The target was a type VI secretion system ImpA family N-terminal domain-containing protein from Enterobacterales.

Target sequence: MHDEQILQVRTGGDPRSLPQFTALRDEMNKLTHPACPDIDWKQAEKLSLSLFEINGVELQTGAWYTLARSHLAQVSGLNEGLAILAAVLSYQWAQFWPQPVHARAEILSGLFQRV

Starting nanobody, numbered sequentially along the chain: QVQLQESGGGLVQAGGSLRLSCAASGGTSRILSMAWFRQAPGKAREFAAGIGVFSGSTDYEDSVKGRFTISRDNAKNTMYLQMNSLKPEDTAVYYCAARGLFVPRLPNGEEGYYYWGKGTQVTVSS

Folding the sequences together gives this model.
């Protein structure tokens, strides 16, 4: 029996002090804006990738990345984003931010309402 | 498949300079960071310098800090290592490495780099 090389996602902590997170959050706030402004999904993708590089993956940025990928590359993009989230939730649950289960549920519910 | 090709190695006298290049090709859109590692004969491969693809943040091993400068040209997907004030102790094979979102677990501090070049020899004579 061969074990495949074990892969993991590099996870990170609280991103809220990072300017890239502030910029991403400001863009994603358009999702609930009553004027329905256009969202720059390519910029959301770029900010997410920068946060993954600097901070590592945490759940809110992972969810926003998944949403951006689904708009940019439809099913293929959605699948990529979901694979990241599934890996973190399945194998790295205890260590990733945010810790409270209610906060995690709110983030995931928001994602699923929009894909 | 991501492929990494190093170039720019060679023989140089102590105190001299070299500039290494690492060109990345194939599947490169998900590379998040790149690094240079080096391996002296009979020694373990060690981190020398790293750079974030999106942030541009850099990190250096202490023995090269102030002498080596890592940089990247995003349009060319090419990383560079400017090596100044070279010492005989810098003699090694220099490897380009890259990683994305999914990384292998590594026990010895290679930080989960998944893609590796074949290396380029740098020899510093006294």
């Amino acid at each position: 029996m061969h074990d495949e090389q074990i892969l993991q996602v590099r996870t990170g902590g609280d991103p809220r002090s990072l300017p890239q997170f502030t910029a991403l959050r400001d863009e994603m706030n358009k999702l609930t804006h009553p004027a329905c402004p256009d969202i720059d999904w390519k910029q959301a993708e770029k900010l997410s990738l920068s946060l993954f590089e600097i901070n590592g993956v945490e759940l809110q940025t992972g969810a926003w990345y998944t949403l951006a990928r689904s708009h940019l590359a439809q099913v293929s993009g959605l699948n990529e984003g979901l694979a990241i989230l599934a890996a973190v939730l399945s194998y790295q649950w205890a260590q990733f931010w945010p810790q409270p289960v209610h906060a995690r549920a709110e983030i995931l519910s928001g994602l699923f309402q929009r894909v | 498949q991501v492929q990494l090709q190093e170039s720019g190695g060679g023989l140089v006298q102590a105190g001299g300079s070299l500039r290494l290049s690492c060109a990345a090709s194939g599947g490169t859109s998900r590379i998040l960071s790149m690094a240079w590692f080096r391996q002296a004969p009979g020694k373990a491969r060690e981190f020398a310098a790293g750079i974030g693809v999106f942030s541009g943040s850099t990190d250096y091993e202490d023995s090269v800090k102030g002498r080596f400068t890592i940089s990247r040209d995003n349009a060319k997907n090419t990383m560079y290592l400017q090596m100044n004030s070279l010492k005989p102790e810098d003699t090694a094979v220099y490897y380009c490495a890259a990683r994305g979102l999914f990384v292998p677990r590594l026990p010895n501090g290679e930080e989960g780099y998944y893609y590796w070049g074949k290396g380029t020899q740098v020899t510093v004579s006294s």

All structures and binding outcomes described here came from computational prediction and were not measured.

Round 1 made the nanobody replacements R30S, R99V, L101T and P104W, giving a large predicted loss. In the starting design, Arg30 in CDR1 formed a salt bridge with the target's Glu80, and Leu101 in CDR3 lay against the target's Phe52 and Ile84. Serine could not supply that charge, and threonine offered less hydrophobic surface. The variant had no reliable binding pose, however, so the cause remained unclear.

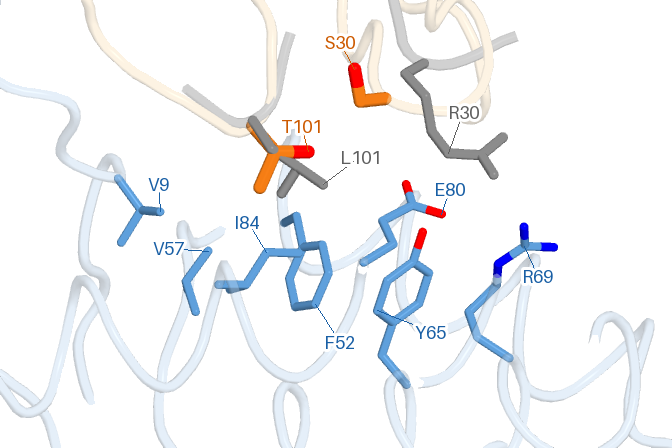
L101T and R30S near target Phe52, Glu80 and Ile84, with old side chains in gray, new ones in orange and target residues in blue. Only one of the repeated predictions is pictured each time, with dashes for its possible hydrogen bonds; some don't hold up in repeat predictions, and the text doesn't count them.

Round 2 applied L101I and P104I to the starting design and produced a large predicted gain. Ile101 kept the target's Phe52 and Ile84, added Leu49 and Tyr65, and made a backbone hydrogen bond with Arg10. Its branching probably suited this hydrophobic patch better than leucine's. Ile104 kept proline's contact with target Gln5 but lost Leu7. Neither replacement was tested alone, and both were carried forward.

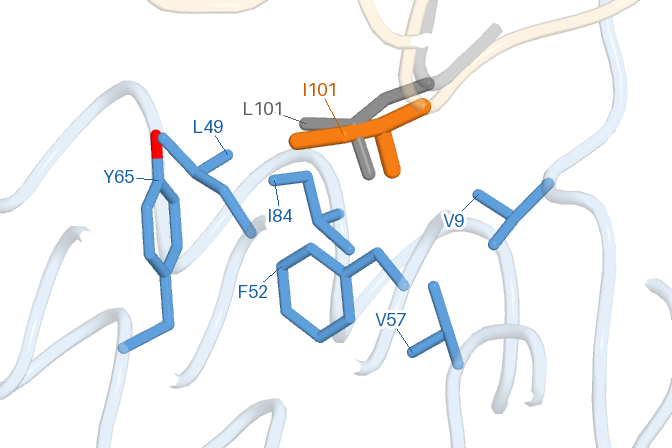
L101I among target Leu49, Phe52, Tyr65 and Ile84.

In round 3, G52D and I101V led to a predicted loss against the best design so far. The shorter Val101 picked up target Val9 but no longer reached Leu49 or Tyr65. In CDR2, Asp52 put a negative charge beside target Glu53, which glycine had only grazed, and the nanobody's Ser55 lost its side-chain hydrogen bond to that glutamate. Poorer filling and repulsion were both plausible causes.

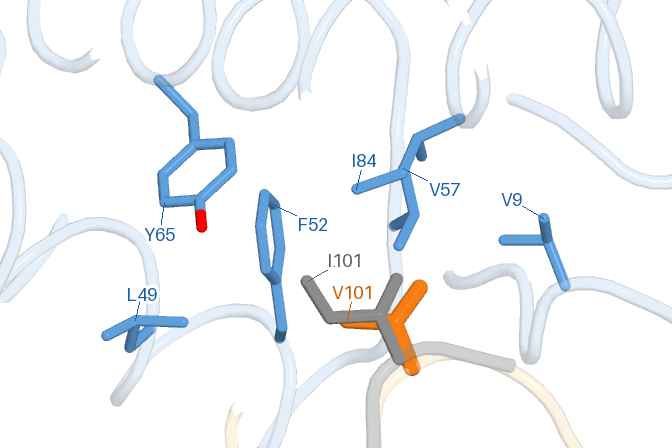
I101V with target Val9, Leu49, Phe52 and Tyr65.

Round 4 paired R30K with S55D, and the predicted loss was large. Lys30 stayed positive but formed its salt bridge with target Glu45 instead of Glu80. Asp55 kept the backbone hydrogen bond to target Glu53, while exchanging serine's hydrogen-bonding hydroxyl for a charge likely to repel it.

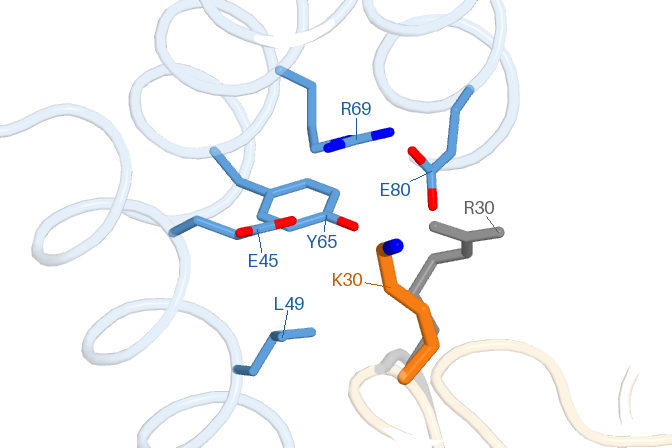
R30K near target Glu45, Arg69 and Glu80.

L32N and V103W, in round 5, brought a large predicted loss. Leu32 in CDR1 had rested on target Leu49, Phe52 and Glu53. The polar Asn32 hydrogen-bonded to Glu53 but left both hydrophobic residues, probably a poor trade. Trp103 preserved the backbone bond to target Gln8 and shifted its packing from Arg10 to Gln8 and Val9. The nanobody's Arg30 also lost its salt bridge.

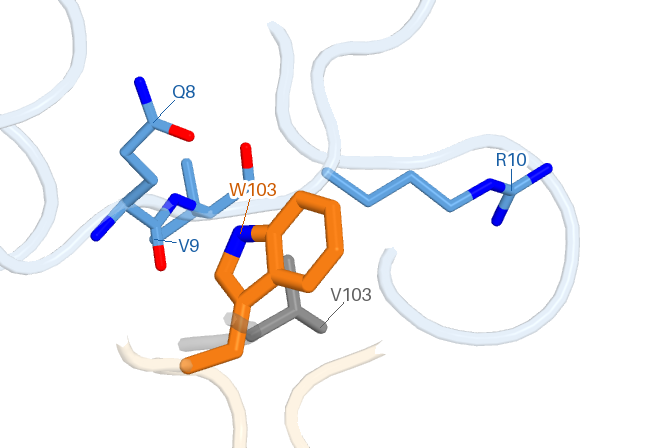
V103W beside target Gln8, Val9 and Arg10.

Round 6 tried F54L and I101W, with a large predicted loss. Leu54 in CDR2 still met target Leu49 and Ser50 but gave up phenylalanine's packing against Glu53. Trp101 touched the same target residues as isoleucine. The contacts changed too little to explain the result, although the bulky indole may have fitted awkwardly.

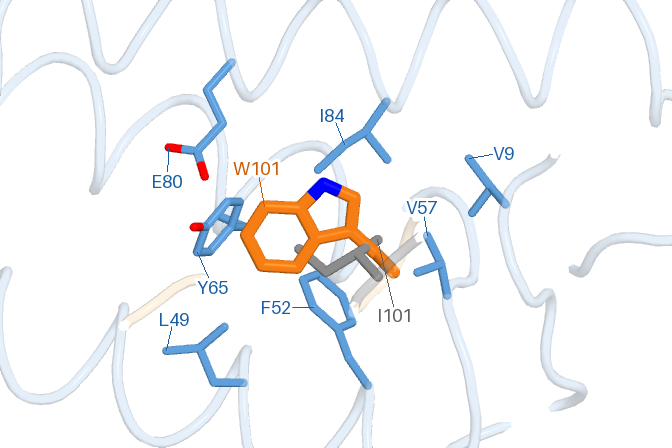
I101W among target Leu49, Phe52, Tyr65 and Ile84.

Round 7 combined S55V, S57R, V103D and Y114M for a predicted gain. Val55 traded serine's side-chain hydrogen bond for packing on target Ser50, Glu53 and Ile54. Arg57 reached Ile54 from a position that had made no steady contact, and the nanobody's Gly56 gained a backbone bond to Glu53. Broader coverage of this target helix may have helped. Asp103 kept the backbone bond to target Gln8 but left Arg10, while Met114 lay against target Leu7 as tyrosine had. This became the best design so far.

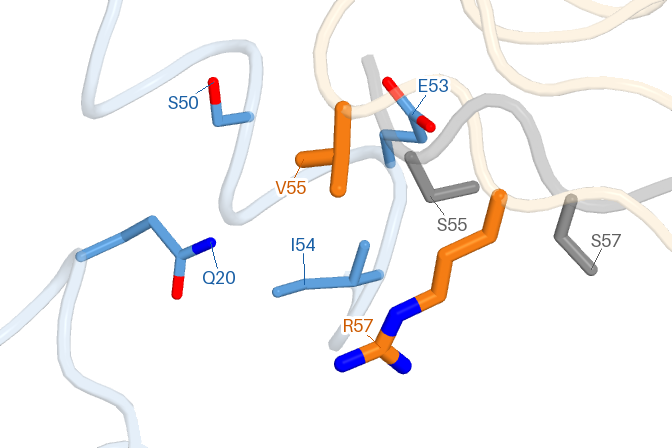
S55V and S57R near target Ser50, Glu53 and Ile54.

Round 8 introduced V55S, D103G, I104D and R105G, and the result was a predicted gain. The restored Ser55 hydrogen-bonded to target Glu53 again while still touching Ile54. Gly103 held the backbone bond to target Gln8, which needed no side chain. Position 104 moved from target Gln5 to Gln8, and Gly105 gave up arginine's contacts with Ile6 and Gln8. The glycines may have let CDR3 settle more comfortably, but the contacts offered no clear explanation. All four replacements were kept.

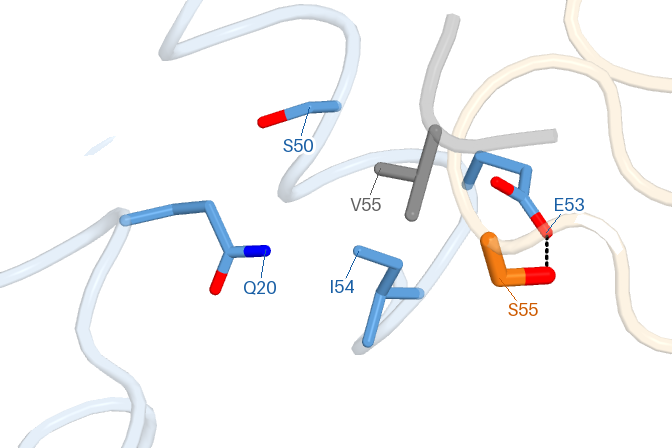
V55S beside target Ser50, Glu53 and Ile54.

For F54T and F102L in round 9, a large loss was predicted against the new best design so far. Phe102 in CDR3 had spanned target Leu7, Val9, Ala83 and Ile84, bridging a loop and a helix, whereas leucine reached only Ile84. Thr54 retained target Ser50 and the backbone bond to Glu53, but stopped packing on Leu49 and Glu53. Both smaller side chains apparently covered too little surface.

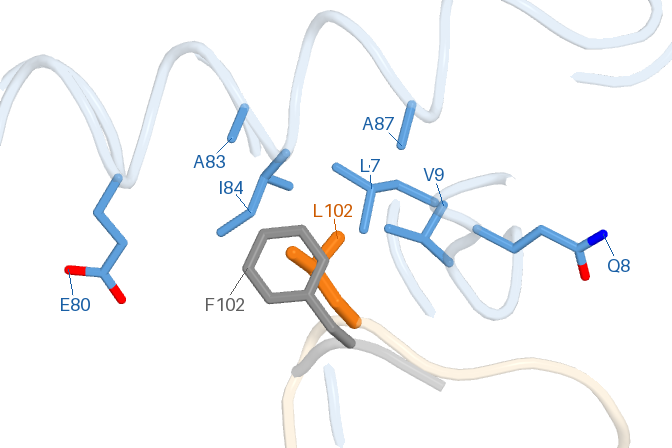
F102L with target Leu7, Val9, Ala83 and Ile84.

Round 10 tested F54T with G112A and gave a predicted loss. Position 112 had no steady target contact before or after, which pointed toward Thr54. Its hydroxyl hydrogen-bonded to target Glu53, but this apparently did not repay the lost packing on Leu49 and Glu53. The milder loss than in round 9 suggested that F102L had carried its own cost there.

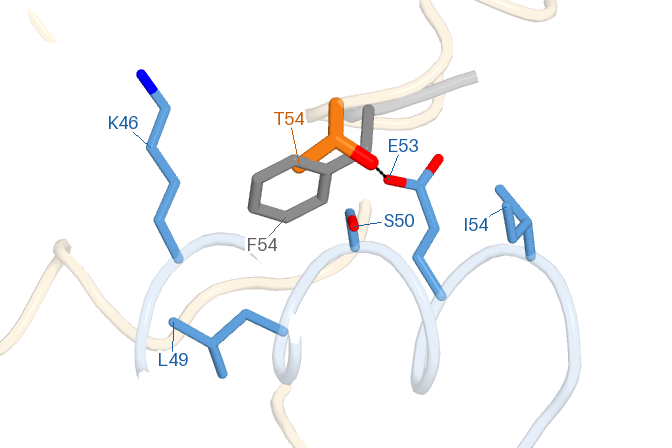
F54T near target Leu49, Ser50 and Glu53.

A set of S29P, R30K, F54M and F102G in round 11 caused a large predicted loss. Gly102 had no side chain to fill the hydrophobic site, and the neighbouring Gly103 and Asp104 lost their hold on target Gln8. Lys30 again missed target Glu80. Met54 kept phenylalanine's partners and added target Lys46, while position 29 remained peripheral. The changes at 102 and 30 were therefore the likelier causes.

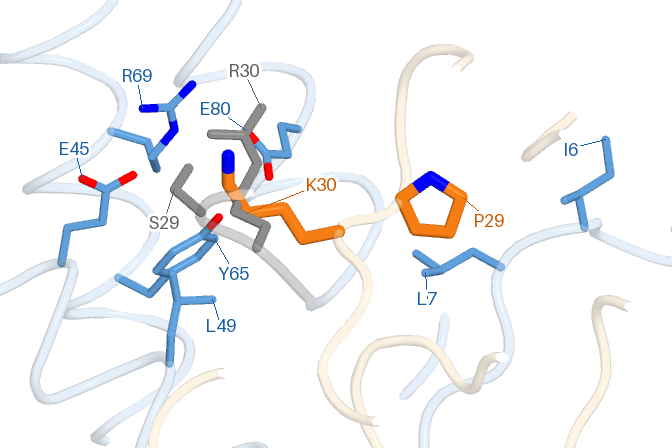
R30K and S29P with target Ile6, Leu49, Arg69 and Glu80.

Round 12, with S29V, L32F, V53K and S55Y, ended in a large predicted loss. No dependable pose emerged, so the new contacts could not be read. The nanobody's Leu32 and Ser55 had both sat against target Glu53, and aromatic rings in their place may have crowded that helix. Positions 29 and 53 had made only glancing contact.

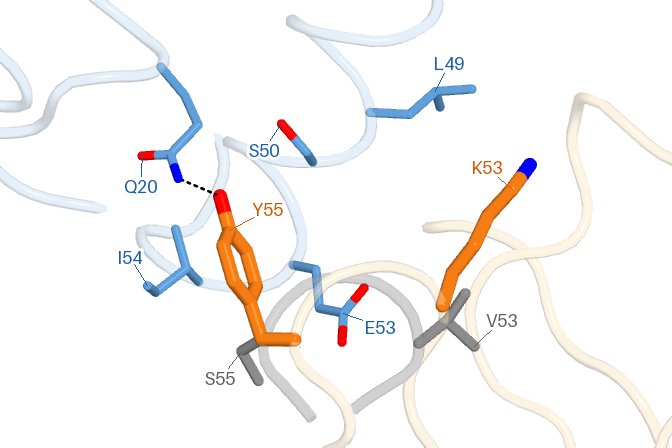
S55Y and V53K near target Ser50, Glu53 and Ile54.

In round 13, R30N, G52R, S55M and D104I yielded a large predicted loss. Asn30 hydrogen-bonded to target Tyr65 and Glu80 but lacked arginine's salt bridge and its packing on Leu49. Arg52 lay against target Glu53 without forming a salt bridge, and Met55 lost serine's side-chain bond to it. Ile104 touched target Gln8 as aspartate had. The missing charge pair with Glu80 was one plausible contributor.

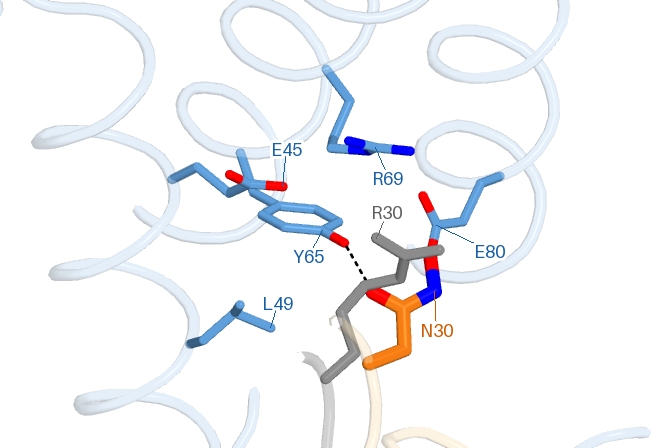
R30N beside target Leu49, Tyr65 and Glu80.

Round 14 brought together S33N, F54T, F102L and M114A, at a large predicted loss. Leu102 again reached only target Ile84. Thr54 touched target Leu49 this time and hydrogen-bonded to Glu53, but did not pack on it. Asn33 merely brushed Glu53, and position 114 had no steady contact with either side chain. As in round 9, losing the two rings probably mattered most.

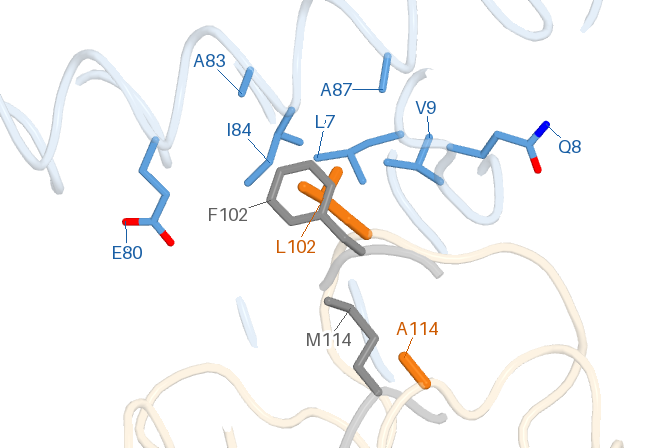
F102L and M114A with target Leu7, Val9, Ala83 and Ile84.

Round 15 made L32K, F54M, F102Y and D104F, and a large predicted loss followed. The variant could not be placed on the target with confidence. Lys32 would have brought a charge against target Leu49 and Phe52, and Tyr102 a hydroxyl into a nonpolar site, but these explanations remained conjecture.

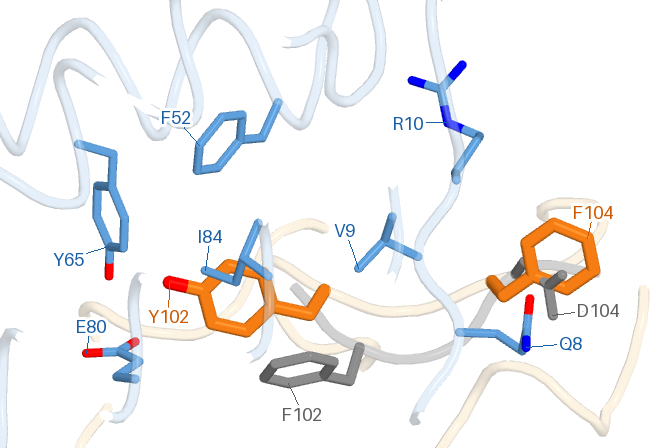
F102Y and D104F, laid onto the earlier design's pose, near target Gln8, Val9, Phe52 and Ile84.

The best design overall came from round 8. It carried S57R, L101I, V103G, P104D, R105G and Y114M relative to the start, with a large predicted gain and a confidently modelled interface.

Final nanobody: QVQLQESGGGLVQAGGSLRLSCAASGGTSRILSMAWFRQAPGKAREFAAGIGVFSGRTDYEDSVKGRFTISRDNAKNTMYLQMNSLKPEDTAVYYCAARGIFGDGLPNGEEGYMYWGKGTQVTVSS

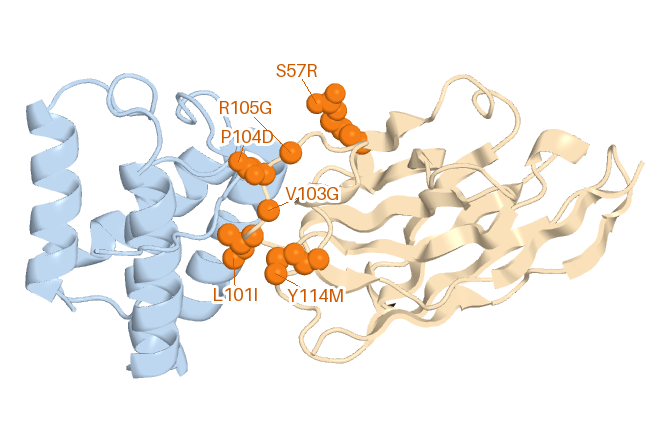
The whole final complex, with the target in pale blue, the nanobody in pale orange and side chains that differ from the start as orange spheres.

Since replacements always came in groups, preferences at single positions remained inferences. The predictions favored a hydrophobic centre on the nanobody: Ile101 against target Leu49, Phe52, Tyr65 and Ile84, Phe102 across Leu7, Val9, Ala83 and Ile84, and Leu32 and Phe54 along the helix bearing Leu49 and Glu53. Around it, they favored Arg30 paired with target Glu80, a small residue at 55, with serine able to hydrogen-bond to target Glu53, and a backbone bond from position 103 to target Gln8. Side chains at 103 to 105 appeared more open to change. The predictions argued against acidic residues beside target Glu53, substitutes for Arg30, even lysine, replacing either phenylalanine, and making positions 32 or 101 more polar or much bulkier.